Remodelling an antibody interface with a bacterial DUF1858 protein

The surface that the antibody Fv covered on this bacterial DUF1858 domain-containing protein comprised a loop rich in glycine, cysteine and serine, flanked by helices bearing nonpolar and acidic side chains. All structures and binding effects reported here were computed, and none was measured.

Target sequence: MAEAVKAAEPFEVTKATTMGEMLAHDMGIAQVLMRSGMHCVGCPSSIGESLEDACAVHGLDADQVLAAIKEYLAGR

Starting Fv: VH: EVKLVESGGGLVKPGGSLKLSCAASGFTDDLYYSSWVRQTADKRLEWVASIFLDTLTHYSGSVKGRFTISRDIARNILYLQMSSLRSEDTAMYYCARYDIYKGGLEYWGQGTLVTVSA VL: DVVVTQTPLSLPVSLGDQASISCRSSQSLLRSRGKANLEWYLQKPGQSPKLLIYKVSNRASGVPDRFSGSGSGTDFTLKISRVEAEDLGVYYCFQVQYETQTFGGGTKLEIK

Here is the predicted structure of the unmutated complex.
């Protein structure tokens, strides 16, 4: 599932990417997630969830959150 | 062989400070969630604090503002800086590692005893 | 904070009996996706706690299939189908669904 976080390859975020993988890649994603309305970023309940599942749990639109993450990564 | 070893426990007076360490060895990745859990003499367990990576920290209400969890990723050492210690902080302190892919505190140390007494 | 309450506090059994331990959460642990983050641990005398069950019903590595977990919402149960001597000790439930994490008070499984 989420074993390739540290590869030299480009990091690509999808709805299947776990919260832990994204945060390990760029901690600034935590702020994007919190601004999108996600609580408890970095908790055990969320770290192992895919972006899609975490968004569903929080009542968020996963496509919108993914777009926000990609915009943040592109502008850094 | 996966191993967690706590150290730094001891006897301290109320209001004092103490720093606990937890050395980890035998782990093959560096993506983990680490916790301090304490056990009082009556055998109750209490989650104390947790850290993911080096900056995402969470604290129980009983220790927030007095304890600081941190870690040295390169040396694979987890710390708990305890300040303003109270008698109710007396406990066996365990470090434990949470498997972020499955769930659960799968690895535990043997504990280090902290006694806070006048 | 979320309070989790275990019952009974002491559970005397004979070897070979079925045992059942209850854990009740003060707040619902229902999720729109996936199972609650509710775990069970066993601590044998002189040892550190050991993970038995994670996410309500998944057995940790090496845990015999006589252990099973179930439940939803606020009510969770650990069952041991045939108690063996190695099962004696104190059982704890633990919720890790919320920002603060809480253990139940423990249930001592002991011989009658």

Numbering is sequential along each chain; H: and L: mark the antibody's heavy and light chains, and unprefixed residues belong to the target. Initially, the heavy chain covered Leu23, Met27 and the loop around Pro44 and Ile47, while the light chain faced Ser45, Glu49 and Asp53. Each mutant was made from, and compared with, the best design so far, termed the incumbent.

H:Y101R, in CDR-H3, left predicted binding essentially unchanged and was not kept. Neither tyrosine nor arginine touched the target steadily, although L:Arg33 gained a salt bridge to Glu52.

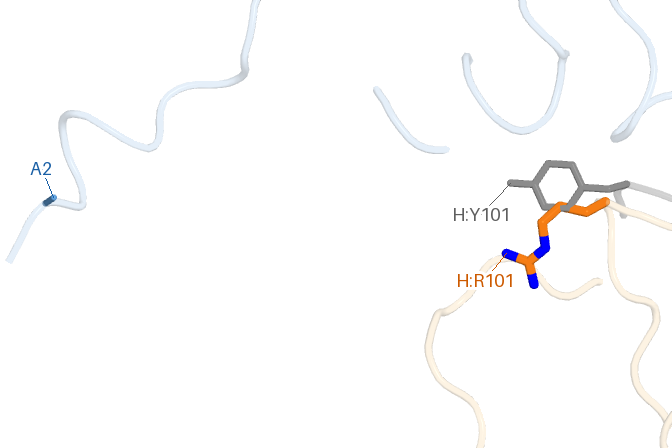
H:Y101R with target Ala2, showing the old side chain in gray, the new in orange and the target in blue. Dashes in these pictures mark polar contacts in a single prediction; the text goes by what most predictions agree on, which may be fewer bonds.

L:R33K, in CDR-L1, gave a predicted gain and became the incumbent. Lysine kept the salt bridge to Asp53 but shed arginine's packing against Asp53 and Ala56. L:Ser32 lost its hydrogen bond to Ala56, while L:Arg31 settled against Ser45 and Glu49. The slimmer cation may have let this loop fit the acidic patch better.

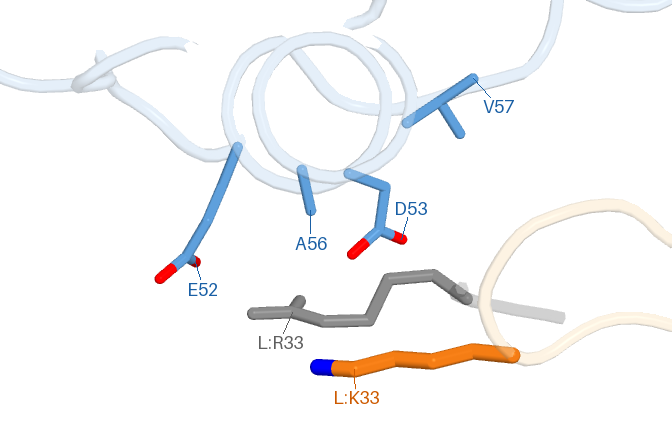
L:R33K with Glu52, Asp53, Ala56 and Val57.

H:L56F with L:V96I made no appreciable predicted difference, and the incumbent stood. In CDR-H2, phenylalanine covered Leu23, Met27 and Gly42 as leucine had. In CDR-L3, isoleucine only grazed Pro44, against which valine had packed.

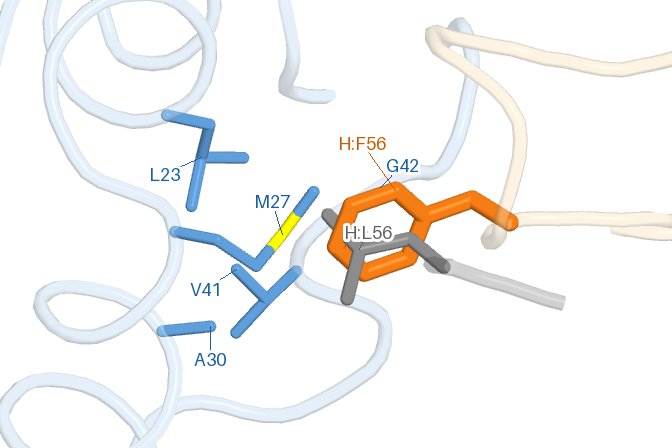
H:L56F with Leu23, Met27 and Gly42.

The mutant combining H:Y33F and L:Y98Q was less likely to bind, by the model. In CDR-H1, phenylalanine preserved the packing on Cys43, Pro44 and Ile47, and the backbone of L:Gln98 bonded to Ser45. However, H:Leu53 withdrew from Leu23 and Ala24, a possible cost attributable to neither mutation alone.

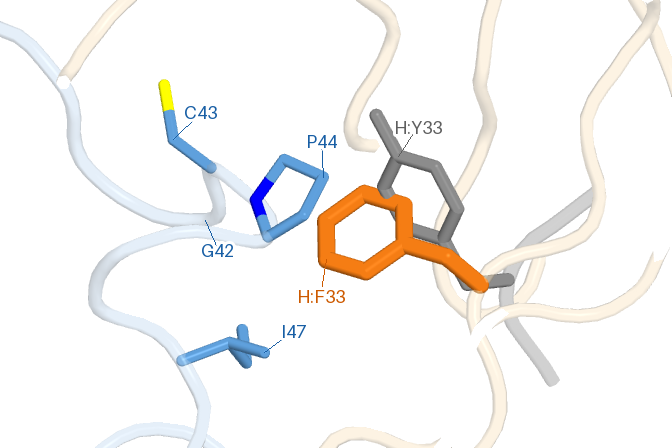
H:Y33F with Gly42, Cys43, Pro44 and Ile47.

H:Y33D, H:F52Y and H:I100D together caused a large predicted loss. No reliable pose emerged, so new contacts could not be assessed. All three original residues had packed on Ile47, and bringing carboxylates to this nonpolar surface was plausibly costly.

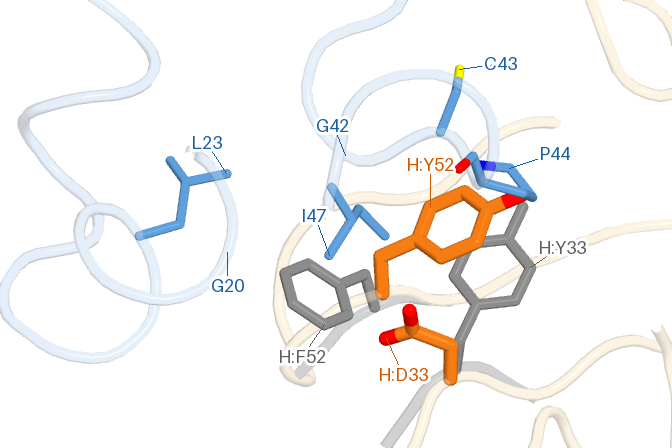
H:F52Y and H:Y33D, laid onto the incumbent's pose, with Gly20, Pro44 and Ile47.

A predicted loss followed from H:Y33F, H:F52Y and L:R31F. H:Phe33 retained its packing, and H:Tyr52 hydrogen-bonded to the Gly20 backbone while leaving Leu23 and Gly42. L:Phe31 touched only Val57, forfeiting arginine's salt bridge to Glu49 and hydrogen bonds to Ser45. These polar contacts offered a likely, though unisolated, explanation.

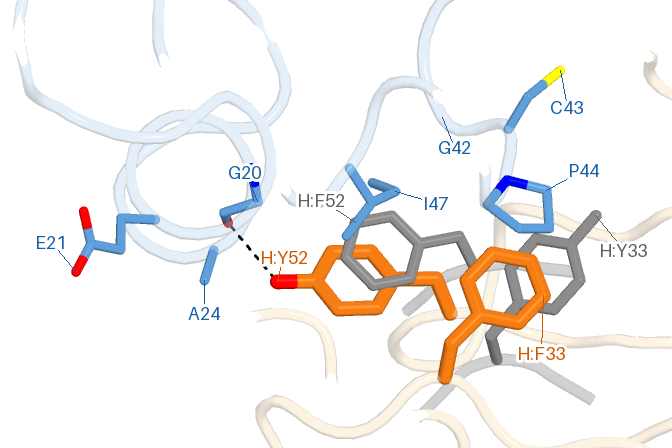
H:F52Y and H:Y33F with Gly20, Pro44 and Ile47.

With H:L56F, H:H58F and L:Y98G, the Fv was more likely to bind, by the model, and all three were carried forward. H:Phe56 again covered Leu23, Met27 and Gly42. H:Phe58 exchanged histidine's hydrogen bond to the Val41 backbone for packing that extended to Pro44. Where L:Tyr98 had merely brushed Cys40, the glycine backbone hydrogen-bonded to Ser45. Closer fit around the target loop probably helped, but the contributions were not separated.

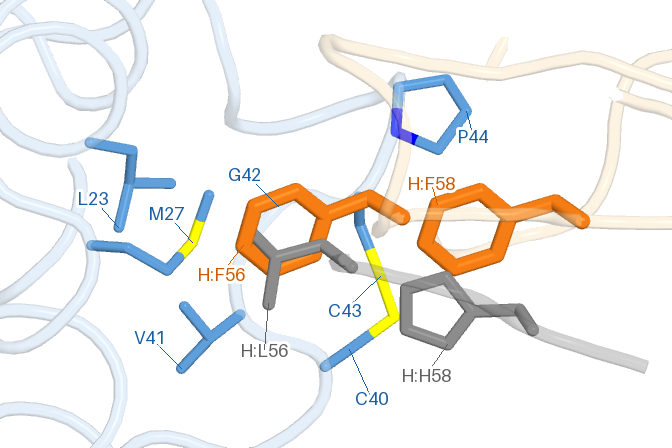
H:L56F and H:H58F with Leu23, Met27, Gly42 and Pro44.

H:F52Y with L:S32A yielded a predicted gain and replaced the incumbent. Tyrosine kept phenylalanine's packing on Gly20 and Ile47 and added a hydrogen bond to the Gly20 backbone, which has no side chain to shield it. Alanine packed on Asp53, which serine had scarcely reached. Since H:F52Y had also appeared in losing mutants, any benefit apparently depended on its companions.

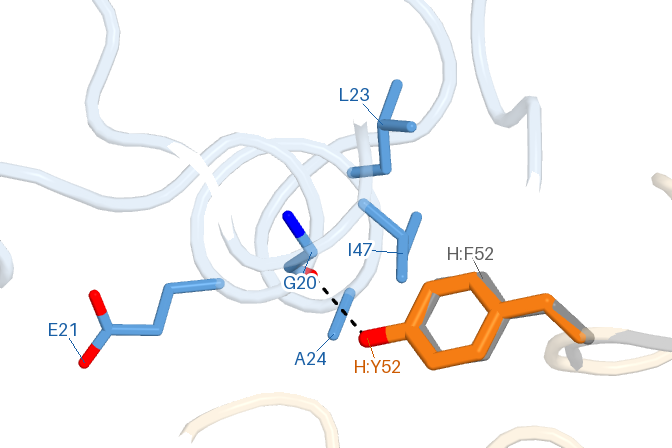
H:F52Y with Gly20 and Ile47.

H:Y33H alone produced a large predicted loss. Tyrosine had hydrogen-bonded to the Gly42 backbone and packed on Cys43, Pro44 and Ile47, whereas histidine reached only Ile47. H:Tyr52 also left Gly20 and Ile47 for Pro44, suggesting that, in this background, the smaller ring disturbed its neighbour.

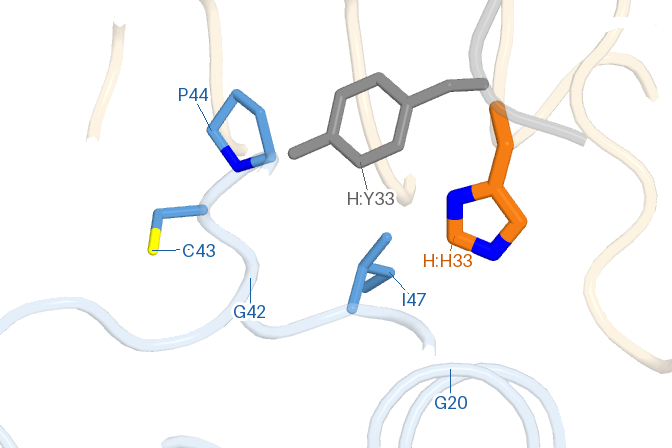
H:Y33H with Gly42, Cys43, Pro44 and Ile47.

Introducing H:F56Y and L:N37S made binding less likely, by the model. Tyrosine retained Leu23 and Gly42 but lost phenylalanine's contacts with Met27, Ala30 and Val41. The shorter serine, in CDR-L1, lacked asparagine's hydrogen bond to the Ser45 backbone. Either change could have contributed.

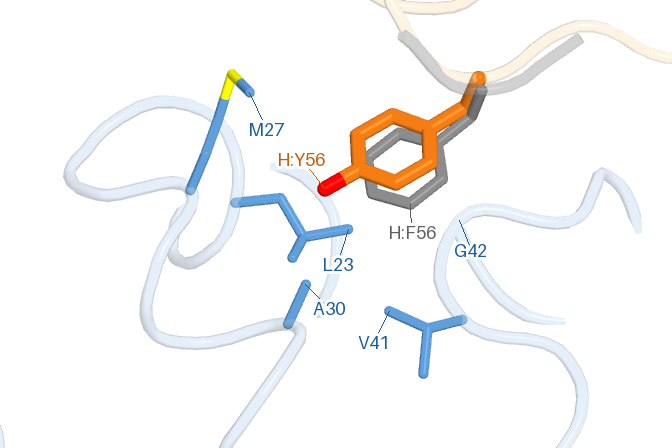
H:F56Y with Leu23, Met27, Ala30 and Val41.

H:Y33I, H:F56Y and H:Y98H were jointly neutral in the prediction and were not adopted. Isoleucine packed on Pro44 and Ile47 without bonding to Gly42, H:Tyr56 again missed Met27 and Val41, and H:His98 lost an already marginal contact. L:Arg31 regained a bond to the Ser45 backbone. Tolerance of H:Tyr56 here cast suspicion on L:N37S in the preceding mutant.

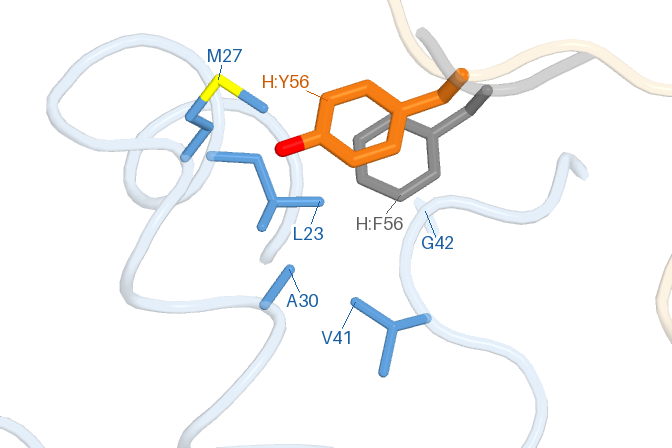
H:F56Y with Leu23, Met27, Ala30 and Gly42.

Neither a gain nor a loss was predicted for H:Y101F, L:V96I and L:G98R, so the incumbent remained. Phenylalanine still packed on Thr18 and Glu21 but lacked tyrosine's hydrogen bond to Glu21. Isoleucine matched valine on Pro44 and Ser45. L:Arg98 kept the backbone bonds to Ser45, which evidently did not require glycine.

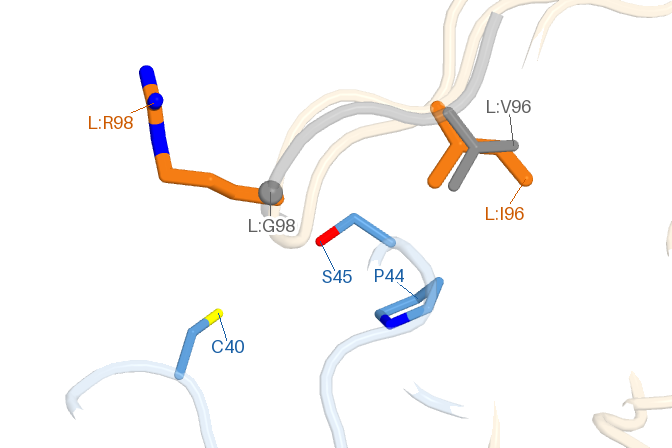
L:G98R and L:V96I with Cys40, Pro44 and Ser45.

Pairing H:Y33R with H:Y101M led to a predicted loss. Arginine kept only Ile47 of tyrosine's partners, and H:Tyr52 again shifted from Gly20 to Pro44. Methionine lost Thr18 and hardly met Glu21. The resemblance to H:Y33H suggested a poor fit of arginine against the uncharged loop.

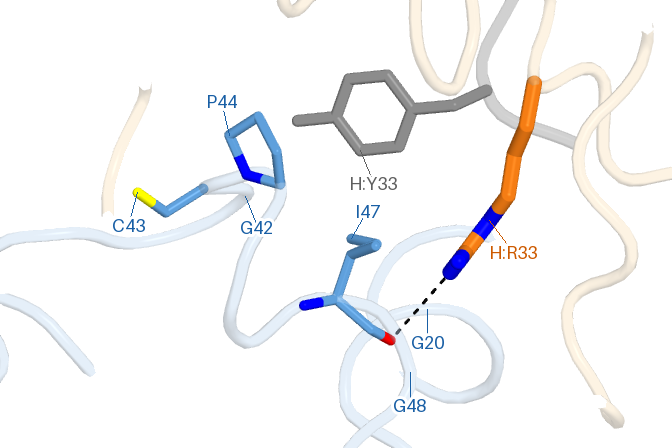
H:Y33R with Gly20, Gly42, Pro44 and Ile47.

The H:F58L and L:R31N mutant was much less likely to bind, by the model. Leucine held Cys43 but not Gly42 or Pro44. Asparagine retained Val57 while losing Ser45 and the Glu49 salt bridge, and L:Lys33 lost a salt bridge to Glu52. Both the nonpolar and the charged parts of the interface were thus eroded.

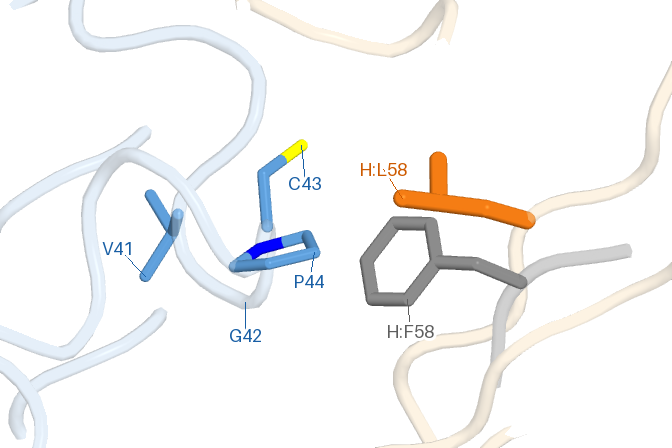
H:F58L with Gly42, Cys43 and Pro44.

Combining H:Y33H, H:S34L and H:Y98Q brought a predicted gain and a new incumbent. This time histidine preserved tyrosine's hydrogen bond to Gly42 and packing on Pro44 and Ile47, and H:Leu31 reached Glu21. H:Leu34, like serine, made no steady target contact, and H:Gln98 remained as peripheral as tyrosine. Given the result for H:Y33H alone, one or both companions may have repositioned the histidine, although the contacts did not reveal how.

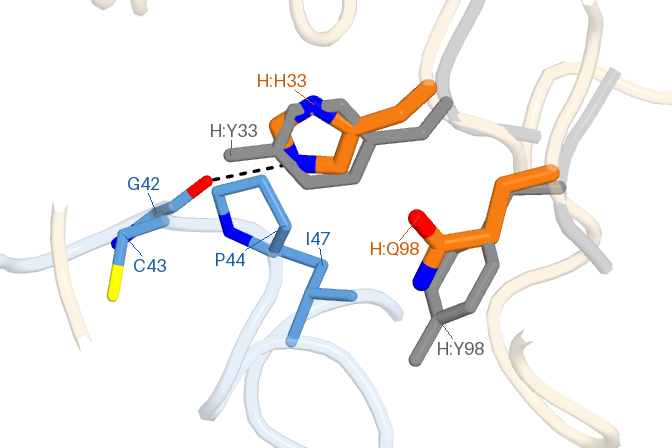
H:Y33H and H:Y98Q with Gly42, Pro44 and Ile47.

H:S50E, in CDR-H2, resulted in a predicted loss and was discarded. Glutamate packed on Pro44, which serine had only skimmed, but H:His33 lost its hold on Gly42, Pro44 and Ile47. The longer, charged side chain probably displaced it.

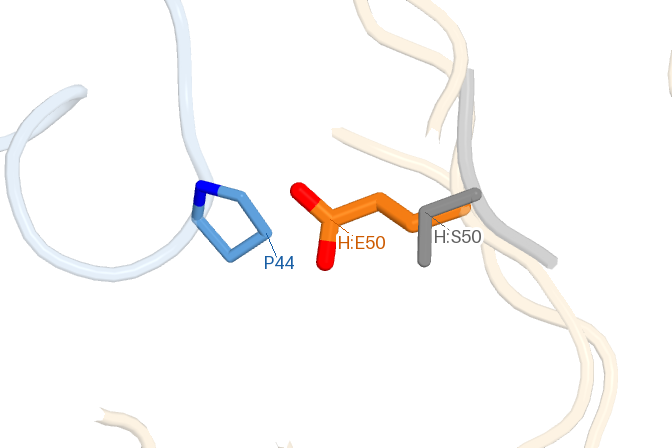
H:S50E with Pro44.

The best design therefore carried H:Y33H, H:S34L, H:F52Y, H:L56F, H:H58F, H:Y98Q, L:S32A, L:R33K and L:Y98G. It showed a large predicted gain over the starting Fv, with a confidently modelled interface.

Final Fv: VH: EVKLVESGGGLVKPGGSLKLSCAASGFTDDLYHLSWVRQTADKRLEWVASIYLDTFTFYSGSVKGRFTISRDIARNILYLQMSSLRSEDTAMYYCARQDIYKGGLEYWGQGTLVTVSA VL: DVVVTQTPLSLPVSLGDQASISCRSSQSLLRAKGKANLEWYLQKPGQSPKLLIYKVSNRASGVPDRFSGSGSGTDFTLKISRVEAEDLGVYYCFQVQGETQTFGGGTKLEIK

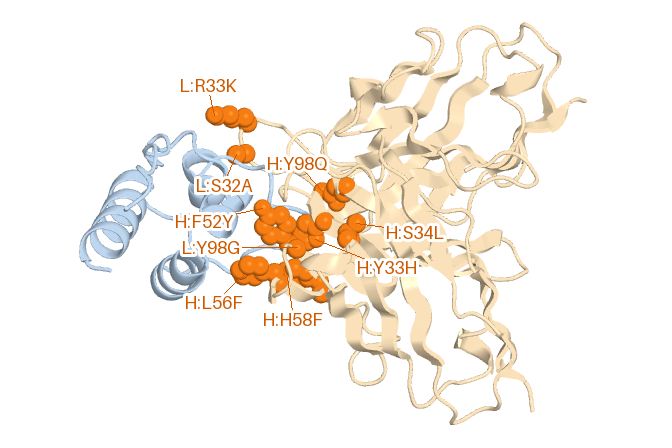
The final complex, with the target pale blue, the Fv pale orange and side chains differing from the start as orange spheres.

Overall, the predictions favoured nonpolar cover of Leu23, Met27 and the Gly42 to Pro44 segment, supplied by H:Phe56 and H:Phe58. Around Ile47 they favoured H:Ile100, H:Tyr52 bonded to Gly20, and an H:33 side chain able to reach Pro44, with histidine preferred only alongside H:Leu34 and H:Gln98. On the acidic flank they favoured arginine at L:31 for Glu49 and lysine at L:33 for Asp53, with L:Asn37 and the L:98 backbone hydrogen-bonding to Ser45. They argued against removing L:Arg31, shortening L:Asn37 or placing charge against Pro44 and Ile47, although most of that evidence came from combined mutations.